# Side-chain recognition between a minibinder and a Cytophagales nucleotidyltransferase domain

The starting design was a 64-residue minibinder that laid two helices against a nucleotidyltransferase domain-containing protein from Cytophagales.

Target sequence: METTYQPKALSPDQLQALSQEVKQALTELYGERLAQVVLYGSYARGDFRAESDIDYMVILNDTEVKSANEIRYMIDAVYDLSEKHTTLISVKPTSLKKYLQSDLFLYQDVRREGKVV

Starting design: ETILQKFERALRNLEKGFDFFIENLLNPDIPLSPESILKQTKTFIDYAIRFFEKFIASVKEDLQ

The predicted pose of the binder on its target:
């Protein structure tokens, strides 16, 4: 179904502003649990389209990360930023161990192409 | 941005959350148990409720 939603790709300046606000919000939320925030996906590669979401991996110092719990914990911050910037923000919480050591293609791609915020 | 545009963007964001819930549920590194399934399902329901609370608040603010 065609919709009235007409997404626009972020400019480099808009992406930088969003990334800094994401970093700030997550730092306030997590404190020392937050190891890194990594931009990945099409915006990190540069091949994004107007409808592309902006992908951030949220790397936590926890030994184990239950992603559904962390998504629920982040929702207020992520929702508010998505609304403020009129864009689709996707977050993927993960442990530092998995980010550094997983052989799954997603994590290999993030390590290779991701940009630390 | 219109209220309809806000709603459509919100639904796409919620869809991402659901995909993430499914991905976690099917994660081969995490053993499935009835307790784990119930806990993760409750967490997703809580997420969805909070998500729509945020959307409703946003619409109310726009109408004022």
């Amino acid at each position: 179904m065609e919709t009235t939603y007409q997404p626009k790709a972020l400019s480099p300046d808009q992406l930088q502003a969003l990334s800094q606000e994401v970093k700030q919000a997550l730092t306030e939320l997590y404190g020392e649990r937050l190891a890194q925030v990594v931009l990945y996906g099409s915006y990190a590669r540069g091949d994004f389209r107007a409808e592309s979401d902006i992908d951030y991996m949220v790397i936590l110092n926890d030994t184990e990360v239950k992603s559904a719990n962390e998504i629920r914990y982040m929702i207020d911050a992520v929702y508010d930023l998505s609304e403020k910037h009129t864009t689709l923000i996707s977050v993927k919480p993960t442990s530092l161990k998995k980010y550094l050591q997983s052989d799954l293609f997603l994590y290999q791609d993030v390590r290779r192409e991701g940009k630390v915020v | 941005e219109t209220i309809l545009q806000k709603f459509e963007r919100a639904l796409r964001n919620l869809e991402k959350g659901f995909d993430f819930f499914i991905e976690n549920l099917l994660n081969p590194d995490i053993p499935l148990s009835p307790e784990s399934i119930l806990k993760q399902t409750k967490t997703f329901i809580d997420y969805a409720i909070r998500f729509f609370e945020k959307f409703i608040a946003s619409v109310k603010e726009d109408l004022q």

The binder's first helix ran from the target's N-terminal loop across a strand bearing Leu88 and on toward Lys92. Its second helix followed a target helix, covering Ile71, Ile75 and Tyr79 and forming salt bridges with Asp76 and Asp80.

All structures were modelled, and computation rather than measurement decided whether a mutation strengthened binding, weakened it or left it alone. Each design was compared with its parent, the best design up to that point.

## 1. Arginine 50 to lysine

Changing arginine 50 to lysine, in the second helix, was predicted to diminish binding sharply. Arg50 had formed a salt bridge with the target's Asp76 and rested against Ile75 and the like-charged Arg72. Lysine kept the charge but yielded no reliable bound structure, suggesting that arginine's reach or its flat guanidinium group mattered.

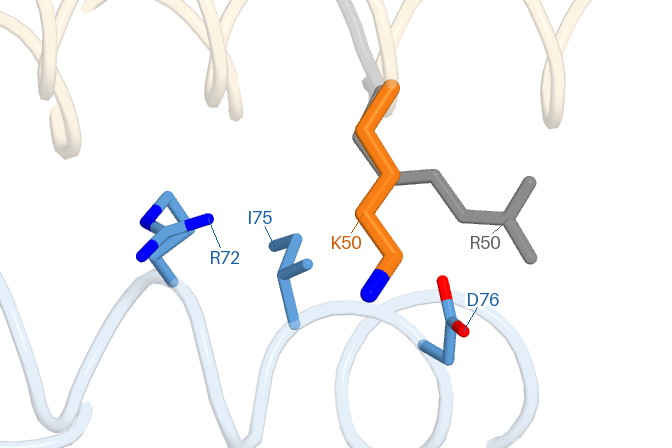
Arginine 50 to lysine, with the old side chain in gray, the new one in orange and target residues Arg72, Ile75 and Asp76 in blue. Here and below, any dashes link polar atoms that lie close in one sampled model; the text follows the consensus of the predictions, so the two can differ.

## 2. Asparagine 13 to glutamine

In the first helix, asparagine 13 to glutamine was computed to be strongly favorable. Asn13 had hydrogen-bonded to the target's Ser82 and touched Leu88. Gln13 kept the Ser82 bond and reached the backbone of Ile89, probably thanks to its extra methylene. Although binder Glu23 lost its salt bridge to target Lys92, this design became the parent.

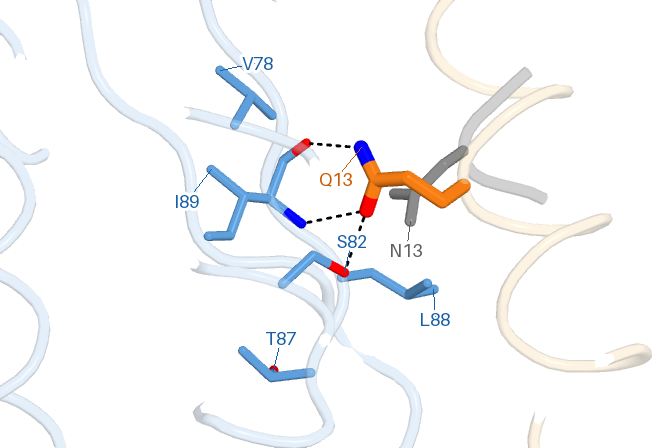
Asparagine 13 to glutamine, beside target Ser82, Leu88 and Ile89.

## 3. Aspartate 46 to tyrosine

Predicted binding diminished greatly with aspartate 46 to tyrosine. Asp46, in the second helix, had only grazed the target's Arg72, yet the mutant could not be placed on the target with confidence. So marginal a contact did not explain the size of the loss.

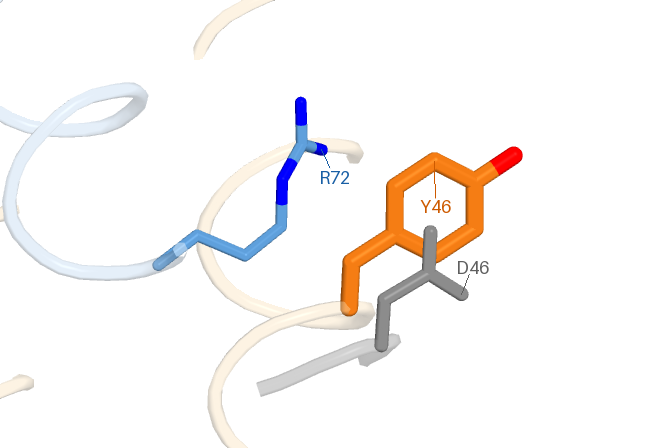
Aspartate 46 to tyrosine, near target Arg72.

## 4. Arginine 50 to leucine

Arginine 50 to leucine was computed to be highly unfavorable, and no dependable complex emerged. Leucine might have replaced some of the packing against the target's Arg72 and Ile75, but it could not pair with Asp76. Together with the lysine result, this implied that neither charge nor a nonpolar side chain alone was enough.

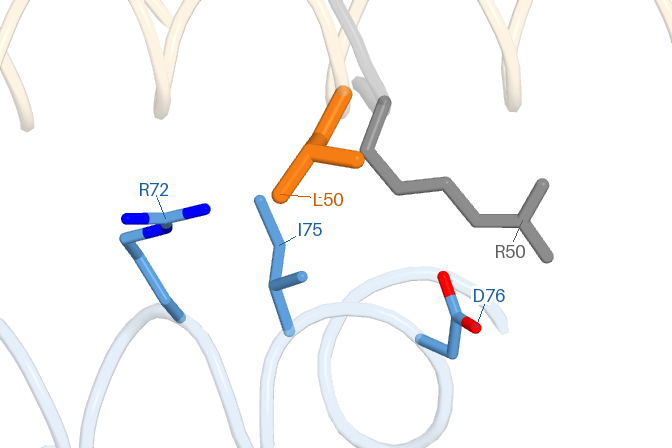
Arginine 50 to leucine, with target Arg72, Ile75 and Asp76.

## 5. Phenylalanine 51 to lysine

Mutating phenylalanine 51 to lysine was predicted to diminish binding severely. From the second helix, Phe51 had lain against the target's Ile75 and Tyr79, whereas the mutant's position was uncertain. The likely cost was burying a charged amine on a largely nonpolar surface.

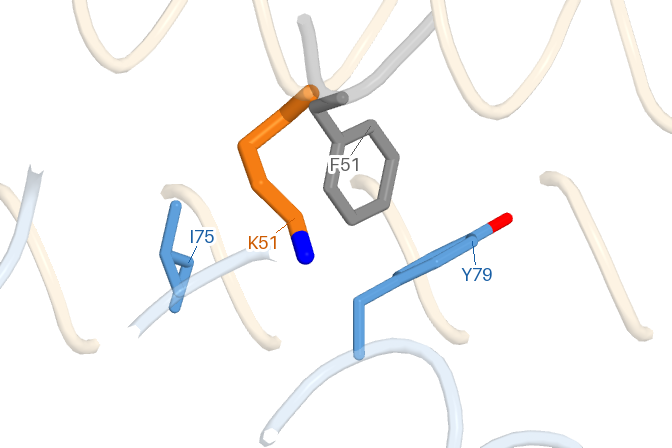
Phenylalanine 51 to lysine, facing target Ile75 and Tyr79.

## 6. Phenylalanine 51 to leucine

Phenylalanine 51 to leucine was predicted to boost binding. Leu51 stayed against the target's Tyr79, though it lacked the ring's contact with Ile75. The first helix adjusted too, with binder Glu1 meeting target Thr86 and binder Gln5 meeting target Tyr5. The site appeared to need a hydrophobic group but not an aromatic one, and leucine was carried forward.

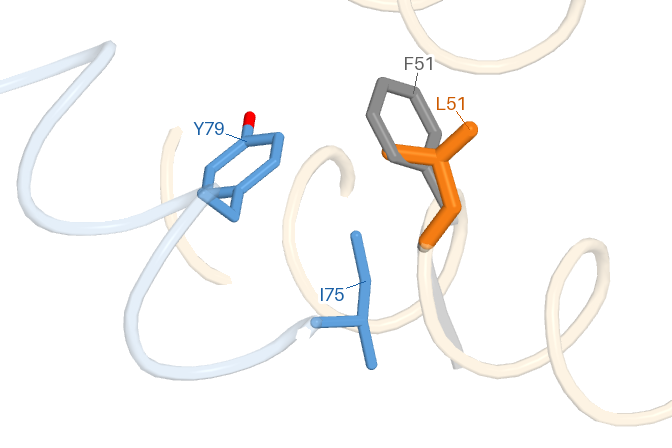
Phenylalanine 51 to leucine, facing target Ile75 and Tyr79.

## 7. Tyrosine 47 to phenylalanine

The computed effect of tyrosine 47 to phenylalanine was about neutral. Either ring extended from the second helix onto the target's Ile71, Arg72 and Ile75, so the hydroxyl apparently contributed little. The parent kept its tyrosine.

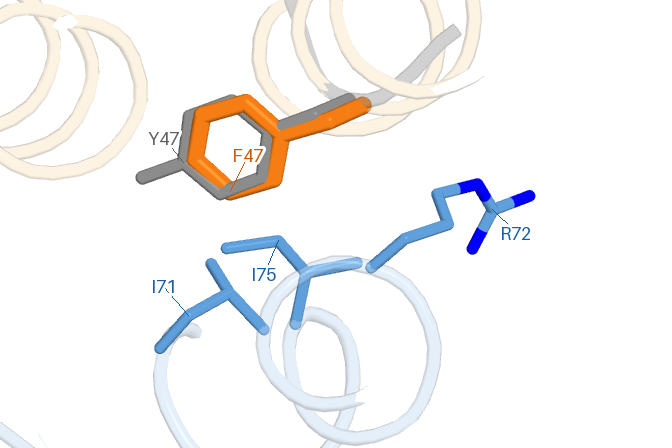
Tyrosine 47 to phenylalanine, among target Ile71, Arg72 and Ile75.

## 8. Arginine 9 to tyrosine

Arginine 9 to tyrosine, in the first helix, was computed to be very unfavorable. Arg9 had leaned on the target's Ser82 and Leu88, and its replacement left no trustworthy binding mode. A rigid, neutral ring may have been a poor substitute for a flexible, charged chain.

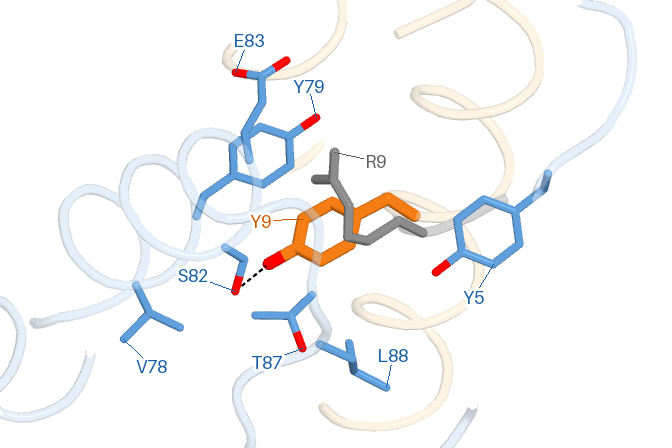
Arginine 9 to tyrosine, with target residues including Ser82, Glu83 and Leu88.

## 9. Glutamate 8 to alanine

Trimming glutamate 8 to alanine left predicted binding essentially unchanged. In the parent, this first-helix residue touched the target's Tyr5, and alanine did the same. The carboxylate seemed dispensable, but with nothing gained, Glu8 stayed.

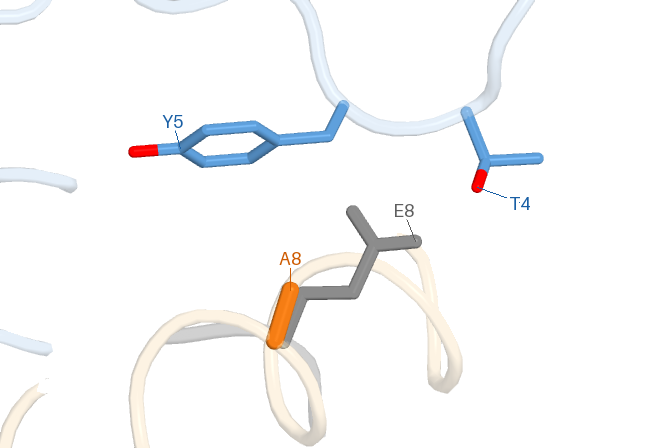
Glutamate 8 to alanine, next to target Thr4 and Tyr5.

## 10. Lysine 54 to glutamine

Lysine 54 to glutamine was predicted to diminish binding markedly. Both second-helix side chains lay along the target's Asp76 and Tyr79, but glutamine exchanged the salt bridge with Asp80 for a hydrogen bond to Asp76. Binder Phe55 also lost touch with target Tyr79. A neutral amide was probably an inadequate partner for this acidic stretch.

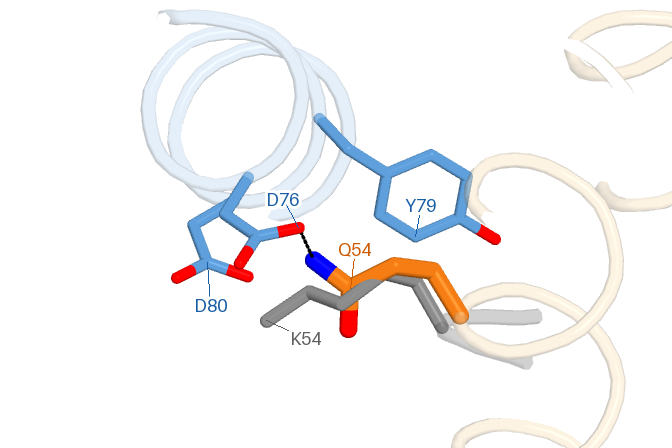
Lysine 54 to glutamine, alongside target Asp76, Tyr79 and Asp80.

## 11. Phenylalanine 20 to aspartate

Late in the first helix, phenylalanine 20 to aspartate was computed to be favorable. The ring had covered the target's Ser67, Ile71, Lys92 and Pro93. Aspartate still touched Ile71 and now hydrogen-bonded to Ser67, while binder Asp29 gained a salt bridge with target Lys98. A small acid plausibly suited a site bordered by a hydroxyl and a lysine. This design became the parent.

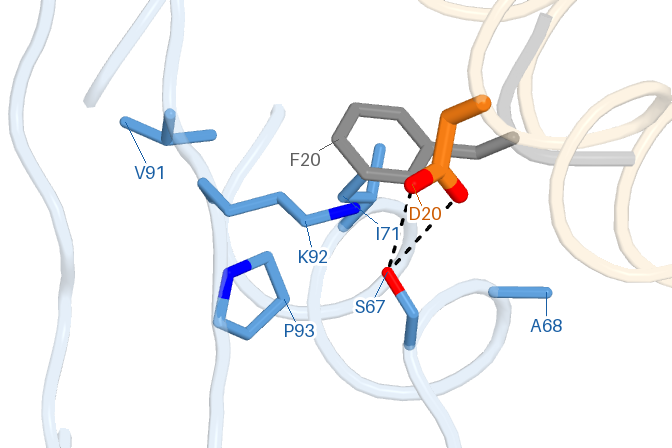
Phenylalanine 20 to aspartate, amid target Ser67, Ile71, Lys92 and Pro93.

## 12. Glutamine 13 to phenylalanine

Glutamine 13 to phenylalanine made little difference to predicted binding. The ring gave up the hydrogen bond to the target's Ile89 backbone, kept contact with Leu88 and spread onto Val78, Tyr79 and Ser82. Broader packing seemed to offset the lost polar bond, and Gln13 was retained.

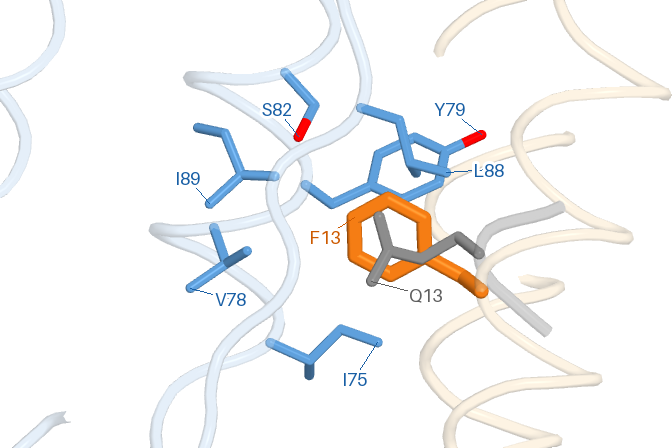
Glutamine 13 to phenylalanine, with target Val78, Tyr79, Ser82, Leu88 and Ile89.

## 13. Arginine 9 to alanine

Shortening arginine 9 to alanine was predicted to diminish binding drastically. In this parent, Arg9 stretched across the target's Ser82, Glu83 and Thr87. The mutant had no well-defined placement, presumably because a methyl group could neither span that surface nor complement the acidic Glu83.

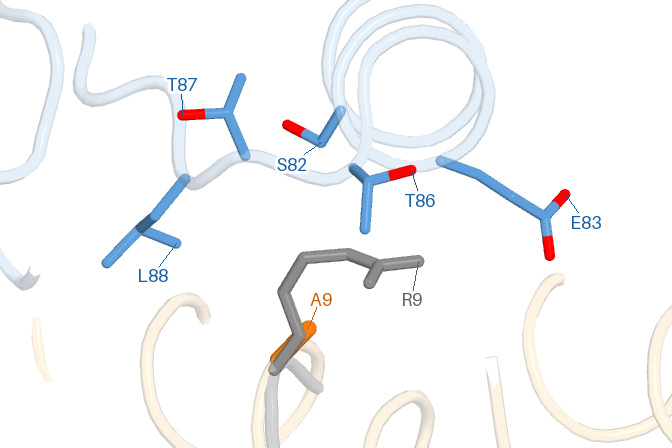
Arginine 9 to alanine, with the variant superposed on the parent's pose near target Ser82, Glu83 and Thr87.

## 14. Arginine 12 to leucine

Computation rated arginine 12 to leucine, in the first helix, as strongly unfavorable. Leucine preserved the packing against the target's Tyr5 and Leu88 but could not reproduce arginine's hydrogen bonds to Tyr5 and the Glu51 backbone. The distant salt bridge from binder Asp29 to target Lys98 also disappeared. Nonpolar contact apparently could not replace these polar interactions.

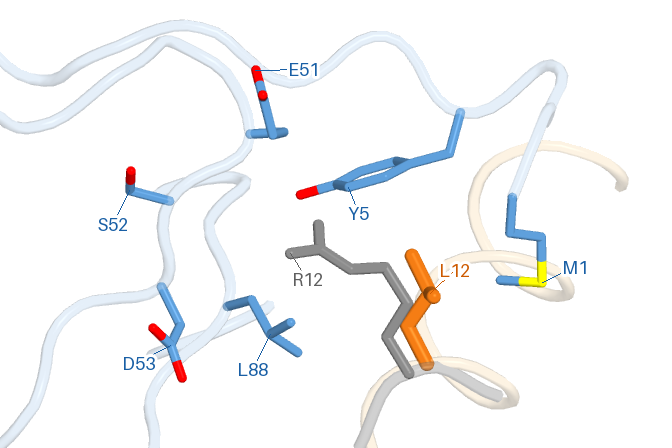
Arginine 12 to leucine, near target Tyr5, Glu51 and Leu88.

## 15. Arginine 9 to tyrosine in the Asp20 parent

With Asp20 now present, arginine 9 to tyrosine was again predicted to diminish binding greatly. This time a complex could be modelled, in which the ring kept contact with the target's Ser82 and Glu83, left Thr87, and reached Tyr5 and Thr86. Filling the space thus seemed insufficient. Like alanine, tyrosine removed a positive charge near Glu83, a possible common cause.

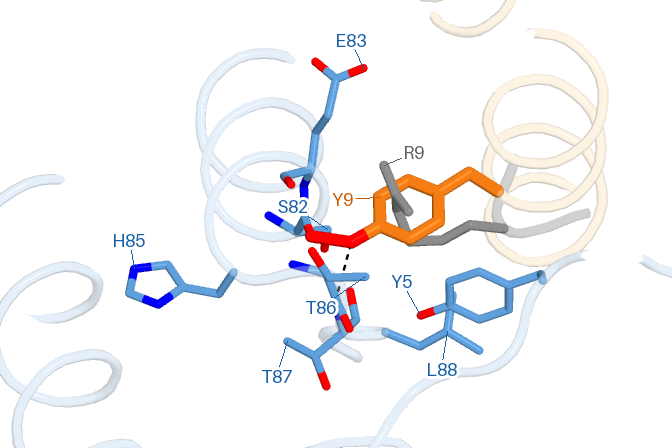
Arginine 9 to tyrosine, beside target Tyr5, Ser82, Glu83, Thr86 and Thr87.

## 16. Glutamine 5 to asparagine

Glutamine 5 to asparagine was computed to be roughly neutral. Near the start of the first helix, Gln5 had merely brushed the target's Thr4, Tyr5 and Gln6. Asparagine settled against Tyr5 and hydrogen-bonded to its backbone, but such peripheral contacts appeared to be worth little. The mutation was not kept.

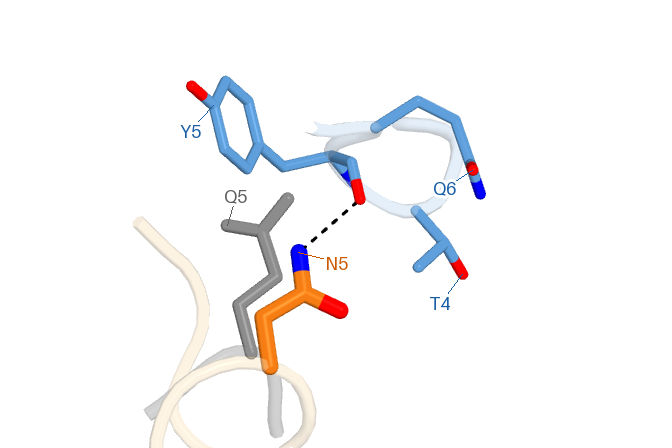
Glutamine 5 to asparagine, by target Thr4, Tyr5 and Gln6.

## 17. Asparagine 27 to tyrosine

In the loop between the helices, asparagine 27 to tyrosine was predicted to boost binding. Asn27 had made no lasting contact with the target. Tyr27 rested on the target's Leu104, and its own backbone hydrogen-bonded to Lys98. Extending the interface here seemed to outweigh the contacts that binder Glu8 and Arg12 lost with target Tyr5, and the design became the parent.

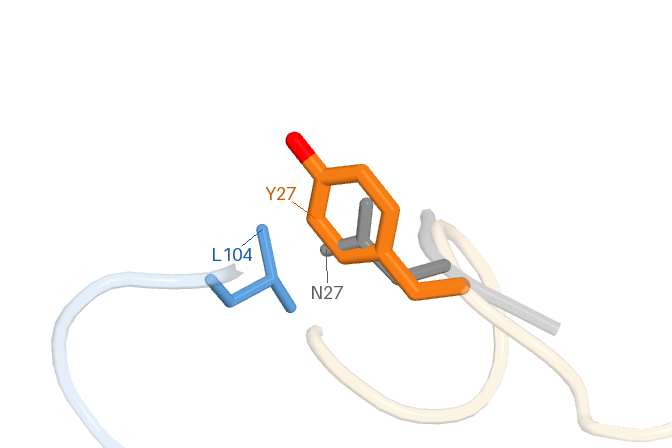
Asparagine 27 to tyrosine near target Leu104, with the old binder superposed on the new pose.

## 18. Aspartate 29 to asparagine

Aspartate 29 to asparagine, in the same loop, was computed to be unfavorable. Asp29 had touched the target's Glu64, hydrogen-bonded to Ser95 and the Val65 backbone, and formed a salt bridge with Lys98. Asparagine merely lay against Lys98, and binder Asn24 lost its bonds to the backbone of target Val65 and Ser67. Since the two side chains are similar in size, the charge probably anchored this region. Asp29 was retained.

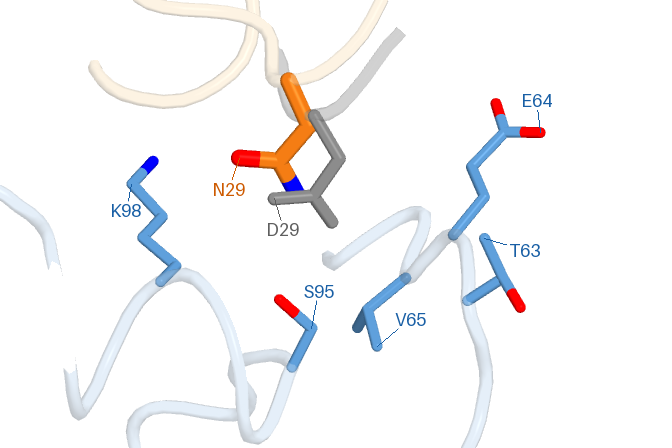
Aspartate 29 to asparagine, with target Glu64, Val65, Ser95 and Lys98.

## The best design and the target's preferences

Design 17 ranked highest, with predicted binding far above that of the start. It carried asparagine 13 to glutamine, phenylalanine 20 to aspartate, asparagine 27 to tyrosine and phenylalanine 51 to leucine.

Final design: ETILQKFERALRQLEKGFDDFIENLLYPDIPLSPESILKQTKTFIDYAIRLFEKFIASVKEDLQ

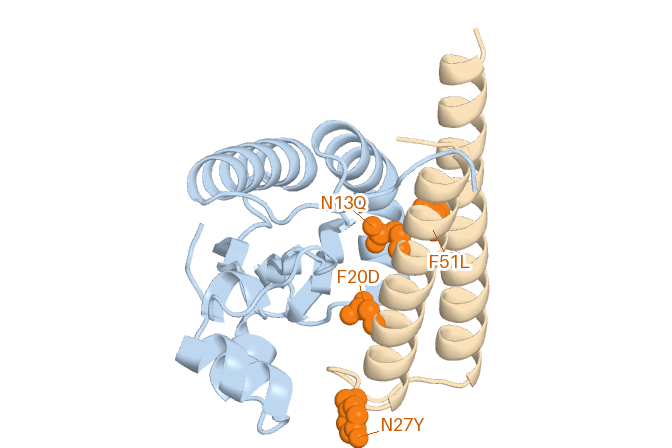
The whole final complex, with the target in pale blue, the binder in pale orange and the side chains that differ from the start as orange spheres.

Along the binder's second helix, the predictions favored hydrophobic packing bordered by positive charge. Either tyrosine or phenylalanine at 47, together with leucine at 51, covered the target's Ile71, Ile75 and Tyr79. Arginine at 50 and lysine at 54 paired with target Asp76 and Asp80.

On the first helix, they favored arginines at 9 and 12, a side chain larger than asparagine at 13 (glutamine and phenylalanine served about equally), and aspartate at 20, which in the final model joined target Ser67 and Lys92. In the loop, they favored tyrosine at 27 against target Leu104 and aspartate at 29 opposite target Lys98. Binder positions 5 and 8 tolerated the smaller residues tried.

The changes to avoid, according to the predictions, were removing the charge at binder positions 9, 12, 29, 50 or 54, placing lysine at 50 or 51, and replacing Asp46 with tyrosine. Added contact alone was an unreliable guide to predicted binding, which seemed to depend more on matching each side chain's charge and reach to the surface opposite it.